A glutamate on a β-strand of the target, the [ribosomal protein bS18]-alanine N-acetyltransferase of Loigolactobacillus, lies where two parts of the starting minibinder meet: the third helix and the C-terminal tail each offer it an arginine.

Target sequence: MKIWQPEKTLLIAQAETLAATCYHLAMAGYRDGSPWSVATFTSNLQAAQQHYLFLKQGDTLCGFLSYSQVLDEIEITNIVVAPAWQQQGWAWFLWQEWLASLPSAQLFLEVRASNTPAYQLYQKLGFTVIGRRKAYYQVPVEDAILMKKEWKVQ

Starting binder, 91 residues: MSRLERIKARIRALADELAKYLPPPEDYDRGITDPEELEQFVYNYIAAELKARAREAGIGPEYDREVEEYALLVLQRLDRKYGYRPHPRPA

Here is the predicted structure of the unmutated complex.
């Protein structure tokens, strides 16, 4: 298992293929399926500020972390690990490798209020609650917990 | 601090102020319902506002690339504040 972070030019060139893969991973890996369509992933993969890291074993993509970086503010937009690889420390590995690659920044994310495992992971990663957005998620309708972490390179 | 770094700090201050007082997108979105069209419209509105403020502060168009980057920052902060983006994040 290794990290693969394609450059933006490759993401754009392969956006439709990668979007289908991201959609499949999200449908299988998120408890409530993918809230994003293939078209949404396609557009997101092409956005200049958006970056993708993949967990890769051989030719198989096993999960991904995606984020938007604008200056010193970073928003995590997706993190998912395929069911076959869940609860084996790969989400933690992906986070640690990603954080080590970043400049100093403020990191932001949203998480379903009921997603206790993800919330506990983010607390362990040093995220703290900064707010709550009512009815942010659909299918099912659910509040989001907004979290923030300051990341400083030593 | 370099001249560019001083200019960026001034643009950042203008962006911080704009993000603080900019009203929710529904106040100026002209009833746009297509999600991707809405996001582009809101960005263009922010970029135009920030460029106007930059000009009033004596920051010329040679810095528009930097202004546009800070407009993206304002867009992200606005979404974080009001949740207007058409594609909720699933994390």
């Amino acid at each position: 298992m290794k990290i693969w972070q394609p450059e933006k030019t490759l993401l754009i060139a392969q956006a439709e293929t990668l979007a289908a893969t991201c959609y499949h991973l999200a449908m299988a890996g998120y408890r409530d399926g993918s809230p994003w369509s293939v078209a949404t992933f396609t557009s997101n993969l092409q956005a200049a500020q958006q970056h993708y890291l993949f967990l890769k074993q051989g030719d198989t993509l096993c999960g991904f972390l995606s984020y938007s970086q604008v200056l010193d503010e970073i928003e995590i937009t997706n993190i998912v690990v395929a069911p076959a690889w869940q609860q084996q420390g790969w989400a933690w590995f992906l986070w640690q490798e990603w954080l080590a690659s970043l400049p100093s920044a403020q990191l932001f994310l949203e998480v379903r209020a009921s997603n206790t495992p993800a919330y506990q992971l983010y607390q362990k990663l040093g995220f703290t609650v900064i707010g709550r957005r009512k009815a942010y998620y659909q299918v099912p309708v659910e509040d989001a917990i907004l979290m923030k972490k300051e990341w400083k390179v030593q | 601090m370099s001249r560019l770094e001083r200019i960026k700090a001034r643009i950042r201050a203008l962006a911080d102020e704009l993000a603080k007082y900019l009203p929710p997108p529904e106040d100026y979105d002209r009833g746009i319902t297509d999600p991707e069209e809405l996001e582009q419209f809101v960005y263009n509105y922010i970029a135009a506002e920030l460029k106007a403020r930059a000009r009033e502060a004596g920051i010329g168009p040679e810095y528009d690339r930097e202004v546009e980057e800070y407009a993206l920052l304002v867009l992200q902060r606005l979404d974080r504040k009001y949740g207007y983006r058409p594609h909720p994040r699933p994390a």

That glutamate is E75. The binder's third helix covers it along with target E73, V70 and L71, while the tail reaches toward target Y30, W36, Y136 and Y137. Every effect comes from comparing computed models, so neither structures nor outcomes are measured. Each variant is made from and judged against the reference, the best design so far.

## Variant 1: positions 72 and 80

The binder's third helix takes L to N at position 72 and R to I at position 80, and the predicted effect is strongly negative. In the reference, L72 rests against target V70, while R80 forms salt bridges with target E73 and E75, leans on F108 and makes a backbone hydrogen bond to R133. The variant cannot be placed reliably on the target, so its contacts are unknown. Lost hydrophobic contact, lost charge or both could be responsible, and neither edit is kept.

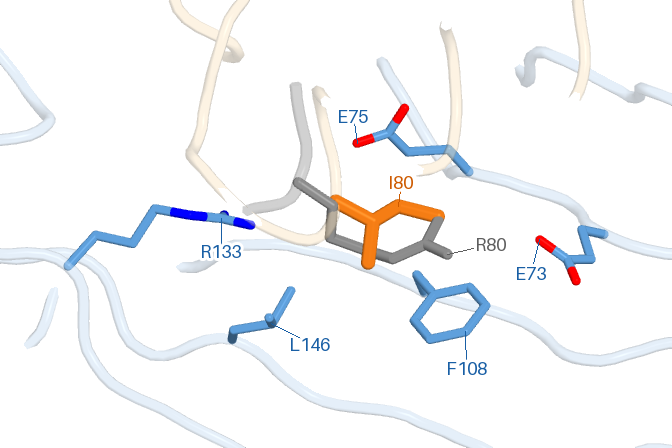
R to I at position 80, with the old side chain gray, the new one orange, and target E73, E75, F108, R133 and L146 blue. Each close-up shows one of several predicted models, with close polar atoms joined by dashes; the text counts only contacts that most of the models share.

## Variant 2: position 90

P to E at position 90, in the tail, has a strongly positive predicted effect. The proline sits against target Y30, P35, W36 and N78. The glutamate lies against Y30, R112 and Y137, forms a salt bridge with R112, and pairs its backbone with those of T77 and I79. Binder A91 also gains contact with target L109 and backbone hydrogen bonds with E110 and Y122.

Proline has a constrained backbone and no amide hydrogen, so removing it plausibly frees the tail to pair with the target's strands. This variant becomes the reference.

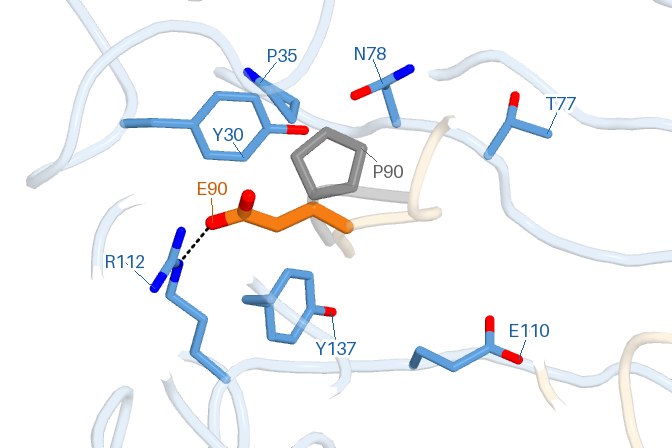
P to E at position 90, among target Y30, P35, T77, N78, E110, R112 and Y137.

## Variant 3: position 82

With Y to H at position 82, in the third helix, the predicted effect is neutral. The tyrosine only grazes target R133 and the histidine has no lasting contact, so there seems little to lose. The reference stands.

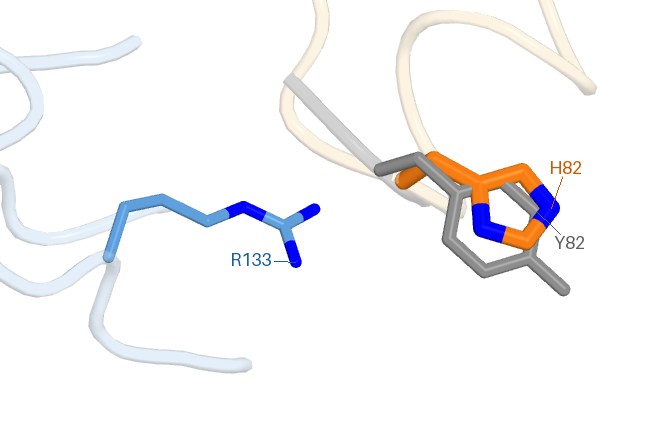
Y to H at position 82, near target R133.

## Variant 4: positions 80 and 87

R to I at position 80, paired with H to Q at position 87 in the tail, gives a negative predicted effect. The isoleucine touches target E75 and F108 and retains the backbone bond to R133, but cannot form the salt bridges to E73 and E75. The glutamine lies against target W36 and T40, as the histidine does. The lost charge is the likelier cause, although the pair does not isolate it. Both edits are dropped.

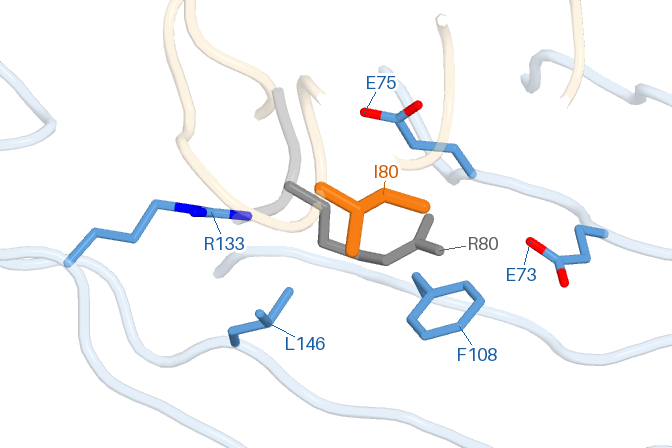
R to I at position 80, facing target E73, E75, F108, R133 and L146.

## Variant 5: position 80

The predicted effect of R to H at position 80 alone is strongly negative. Histidine preserves the contacts with target F108 and R133, but offers only a hydrogen bond to E75 in place of the salt bridges. Binder D79 also ends up near the like charges of target E75 and E110. A shorter, mostly neutral side chain appears a poor match for this acidic patch, and the arginine stays.

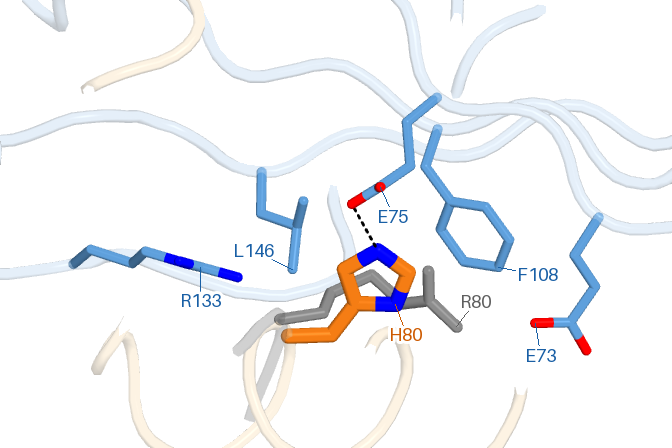
R to H at position 80, with target E73, E75, F108, R133 and L146.

## Variant 6: position 70

Y to M at position 70, in the third helix, has a negative predicted effect. Either side chain rests on target L71, but the variant loses the contact of binder L73 with L71 and the salt bridge from binder R89 to target E75. The rigid ring may seat the helix better than a flexible methionine does. The reference keeps its tyrosine.

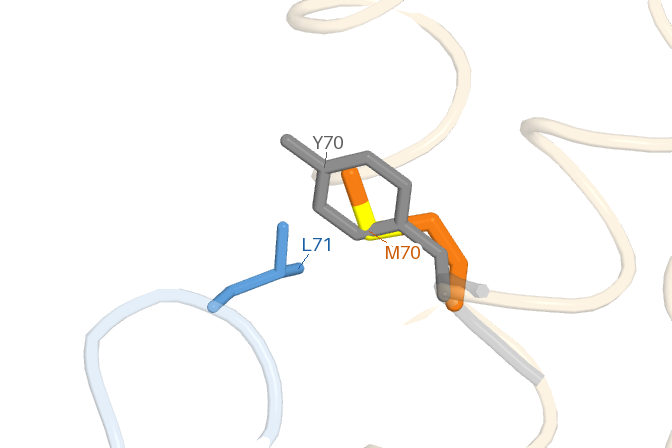
Y to M at position 70, beside target L71.

## Variant 7: position 82

For Y to N at position 82, the predicted effect is neutral. The faint contact with target R133 disappears, and other contacts shift. Binder R85 gains a salt bridge with target E110 and touches Y136, while the losses include the bonds from binder R12 to target E73 and from binder K81 to target R133. These shifts may cancel or may matter little. The edit is not carried forward.

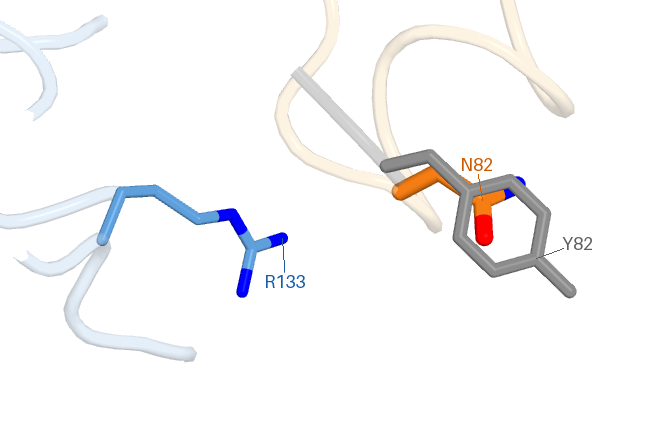
Y to N at position 82, near target R133.

## Variant 8: position 76

Changing Q to R at position 76, in the third helix, produces a positive predicted effect. The glutamine hydrogen-bonds to target S68 and touches V70 and E75. The arginine keeps the S68 and V70 contacts and forms a salt bridge with E75.

Binder R80 gives up its own bridge to target E75, and binder R12 and K81 lose their bonds to target E73 and R133, respectively. Another positive charge over the acidic strand seems to outweigh those losses. This variant is the new reference.

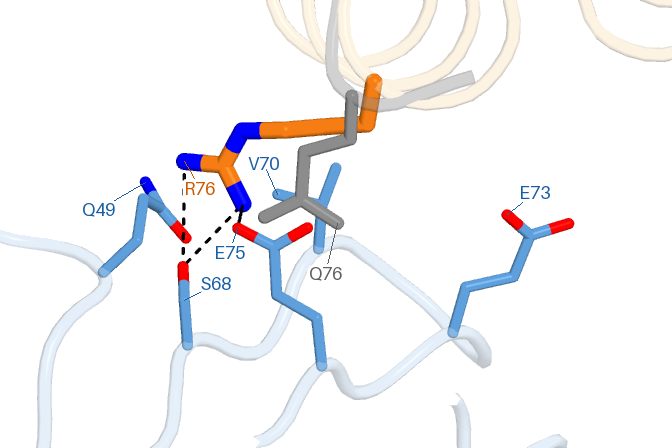
Q to R at position 76, with target Q49, S68, V70, E73 and E75.

## Variant 9: position 80

R to A at position 80 is strongly negative in its predicted effect. The arginine pairs with target E73, lies against F108 and makes a backbone bond to R133, whereas alanine merely brushes R133. New hydrogen bonds from binder R76 and R89 do not compensate. Even with R76 serving target E75, this position seems to need both reach and charge, so the edit is discarded.

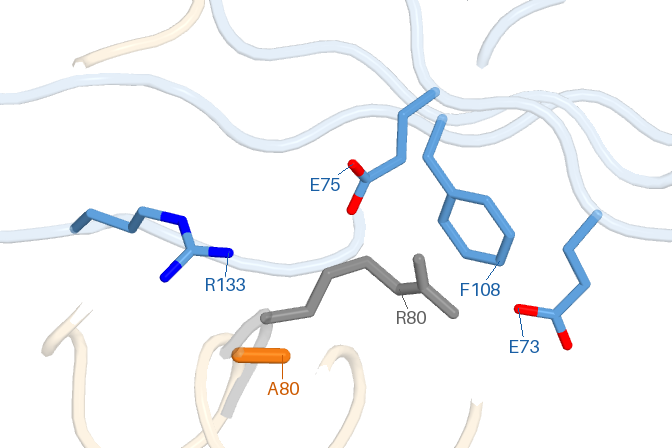
R to A at position 80, opposite target E73, E75, F108 and R133.

## Variant 10: position 88

In the tail, P to A at position 88 has a neutral predicted effect. Alanine reproduces the proline's backbone hydrogen bond to target W36 and its contacts with Y136 and Y137, which suggests that the ring is dispensable. The reference is unchanged.

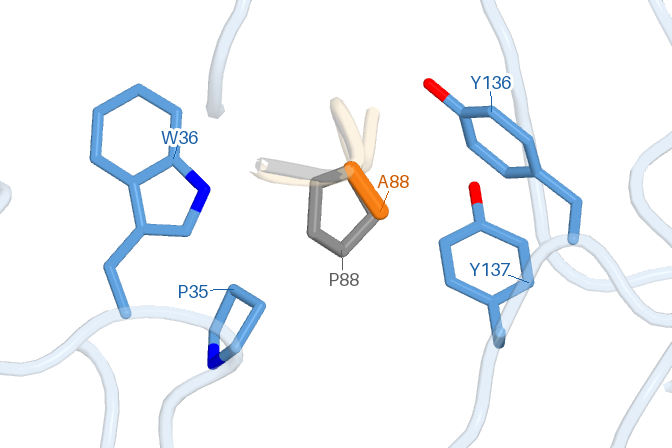
P to A at position 88, among target P35, W36, Y136 and Y137.

## Variant 11: position 87

The edit is H to L at position 87, and the predicted effect is neutral. Both side chains lie against target W36 and T40, and a more hydrophobic one brings no evident advantage. Histidine remains.

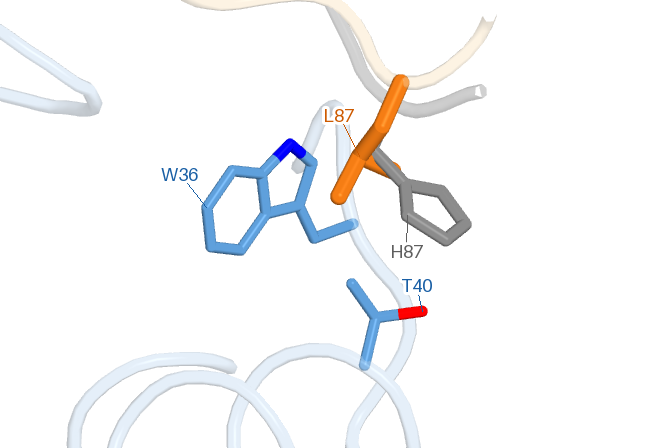
H to L at position 87, beside target W36 and T40.

## Variant 12: positions 65 and 84

Together, R to E at position 65 in the third helix and Y to F at position 84 in the tail have a positive predicted effect. Neither position holds a stable contact with the target before or after. Binder R89 gains a hydrogen bond to target Y136, but the contacts do not otherwise explain the result, and neither edit can be credited alone. Both pass into the reference.

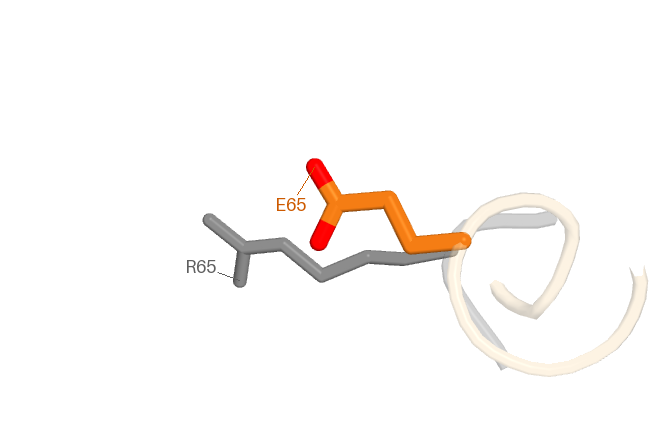
R to E at position 65, with no target residue near enough to be drawn.

## Variant 13: position 87

H to N at position 87 comes out neutral in its predicted effect. The smaller, polar asparagine meets target W36 and T40 just as histidine does, so this contact seems to depend little on side-chain chemistry. The edit is not retained.

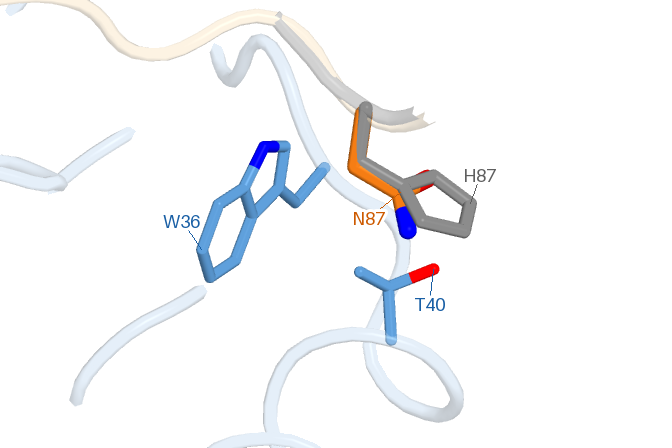
H to N at position 87, beside target W36 and T40.

## Variant 14: position 90

Reversing the charge with E to K at position 90 has a neutral predicted effect. The salt bridge with target R112 gives way to neighbouring like charges, but lysine adds contact with P35 and a hydrogen bond to the backbone of G33. It keeps the contacts with Y30 and Y137 and the backbone pairing with T77 and I79.

The gain over proline therefore probably owes more to the backbone than to the charge. The reference keeps glutamate.

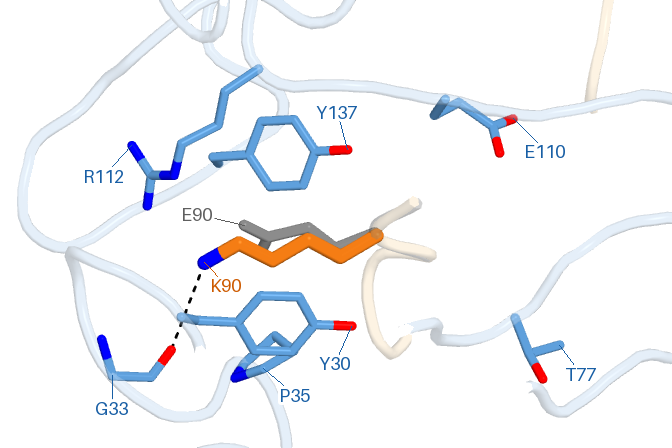
E to K at position 90, among target Y30, G33, P35, T77, E110, R112 and Y137.

## Variant 15: positions 27 and 44

D to E at position 27, in a binder loop, comes with N to D at position 44, in the second helix, and the predicted effect is neutral. Neither the old nor the new residues engage the target consistently, which fits the result. Both edits are left behind.

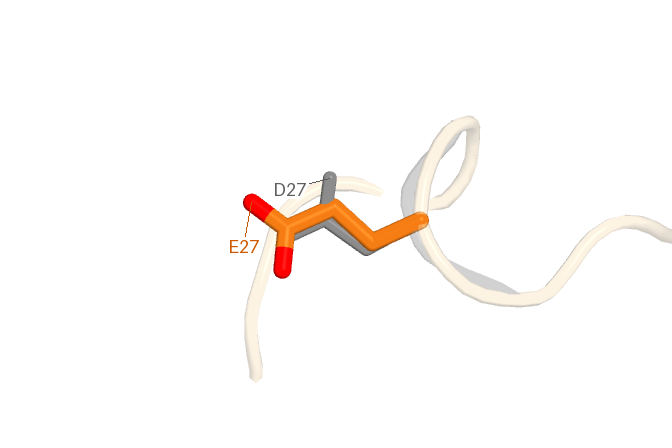
D to E at position 27, with no target residue close enough to show.

## Variant 16: position 69

For E to D at position 69, in the third helix, the predicted effect is neutral. The shorter acid still reaches target L71, so glutamate's extra length appears unnecessary. The reference stands.

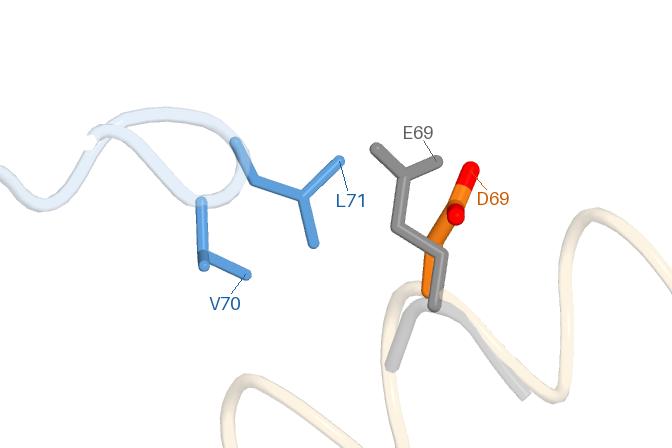
E to D at position 69, next to target V70 and L71.

## What the target wants

The best design is variant 12, whose predicted effect relative to the start is strongly positive and whose interface is modelled with confidence. It carries R to E at position 65, Q to R at position 76, Y to F at position 84 and P to E at position 90.

Final binder: MSRLERIKARIRALADELAKYLPPPEDYDRGITDPEELEQFVYNYIAAELKARAREAGIGPEYDEEVEEYALLVLRRLDRKYGFRPHPREA

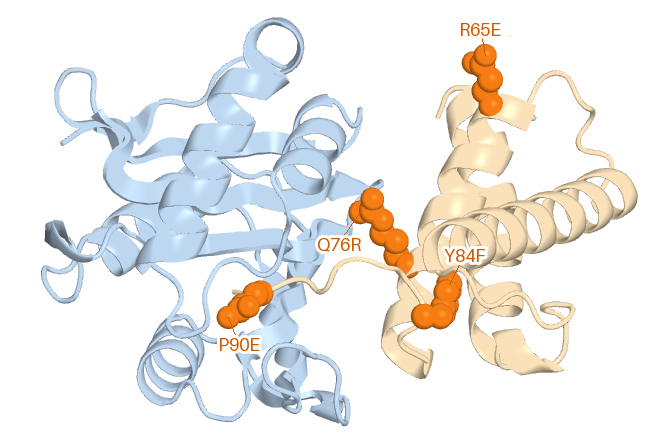
The whole final complex, with the target pale blue, the binder pale orange and the side chains that differ from the start as orange spheres.

The predictions favor long, positive side chains over target E73 and E75. Arginine is preferred to glutamine at binder position 76, and to histidine or alanine at position 80. Binder R77, R85 and R89 also form salt bridges with this patch, though no edit tests them. Next to it, binder Y70, L72 and L73 cover the hydrophobic target residues V70 and L71, with tyrosine preferred to methionine at position 70.

In the tail, the predictions favor a backbone at positions 90 and 91 that can hydrogen-bond to target T77, I79 and E110, with either glutamate or lysine serving at position 90. Binder positions 69, 82, 87 and 88 tolerate the replacements tried. For predicted binding, the main things to avoid are proline at position 90 and a short or uncharged side chain at position 80.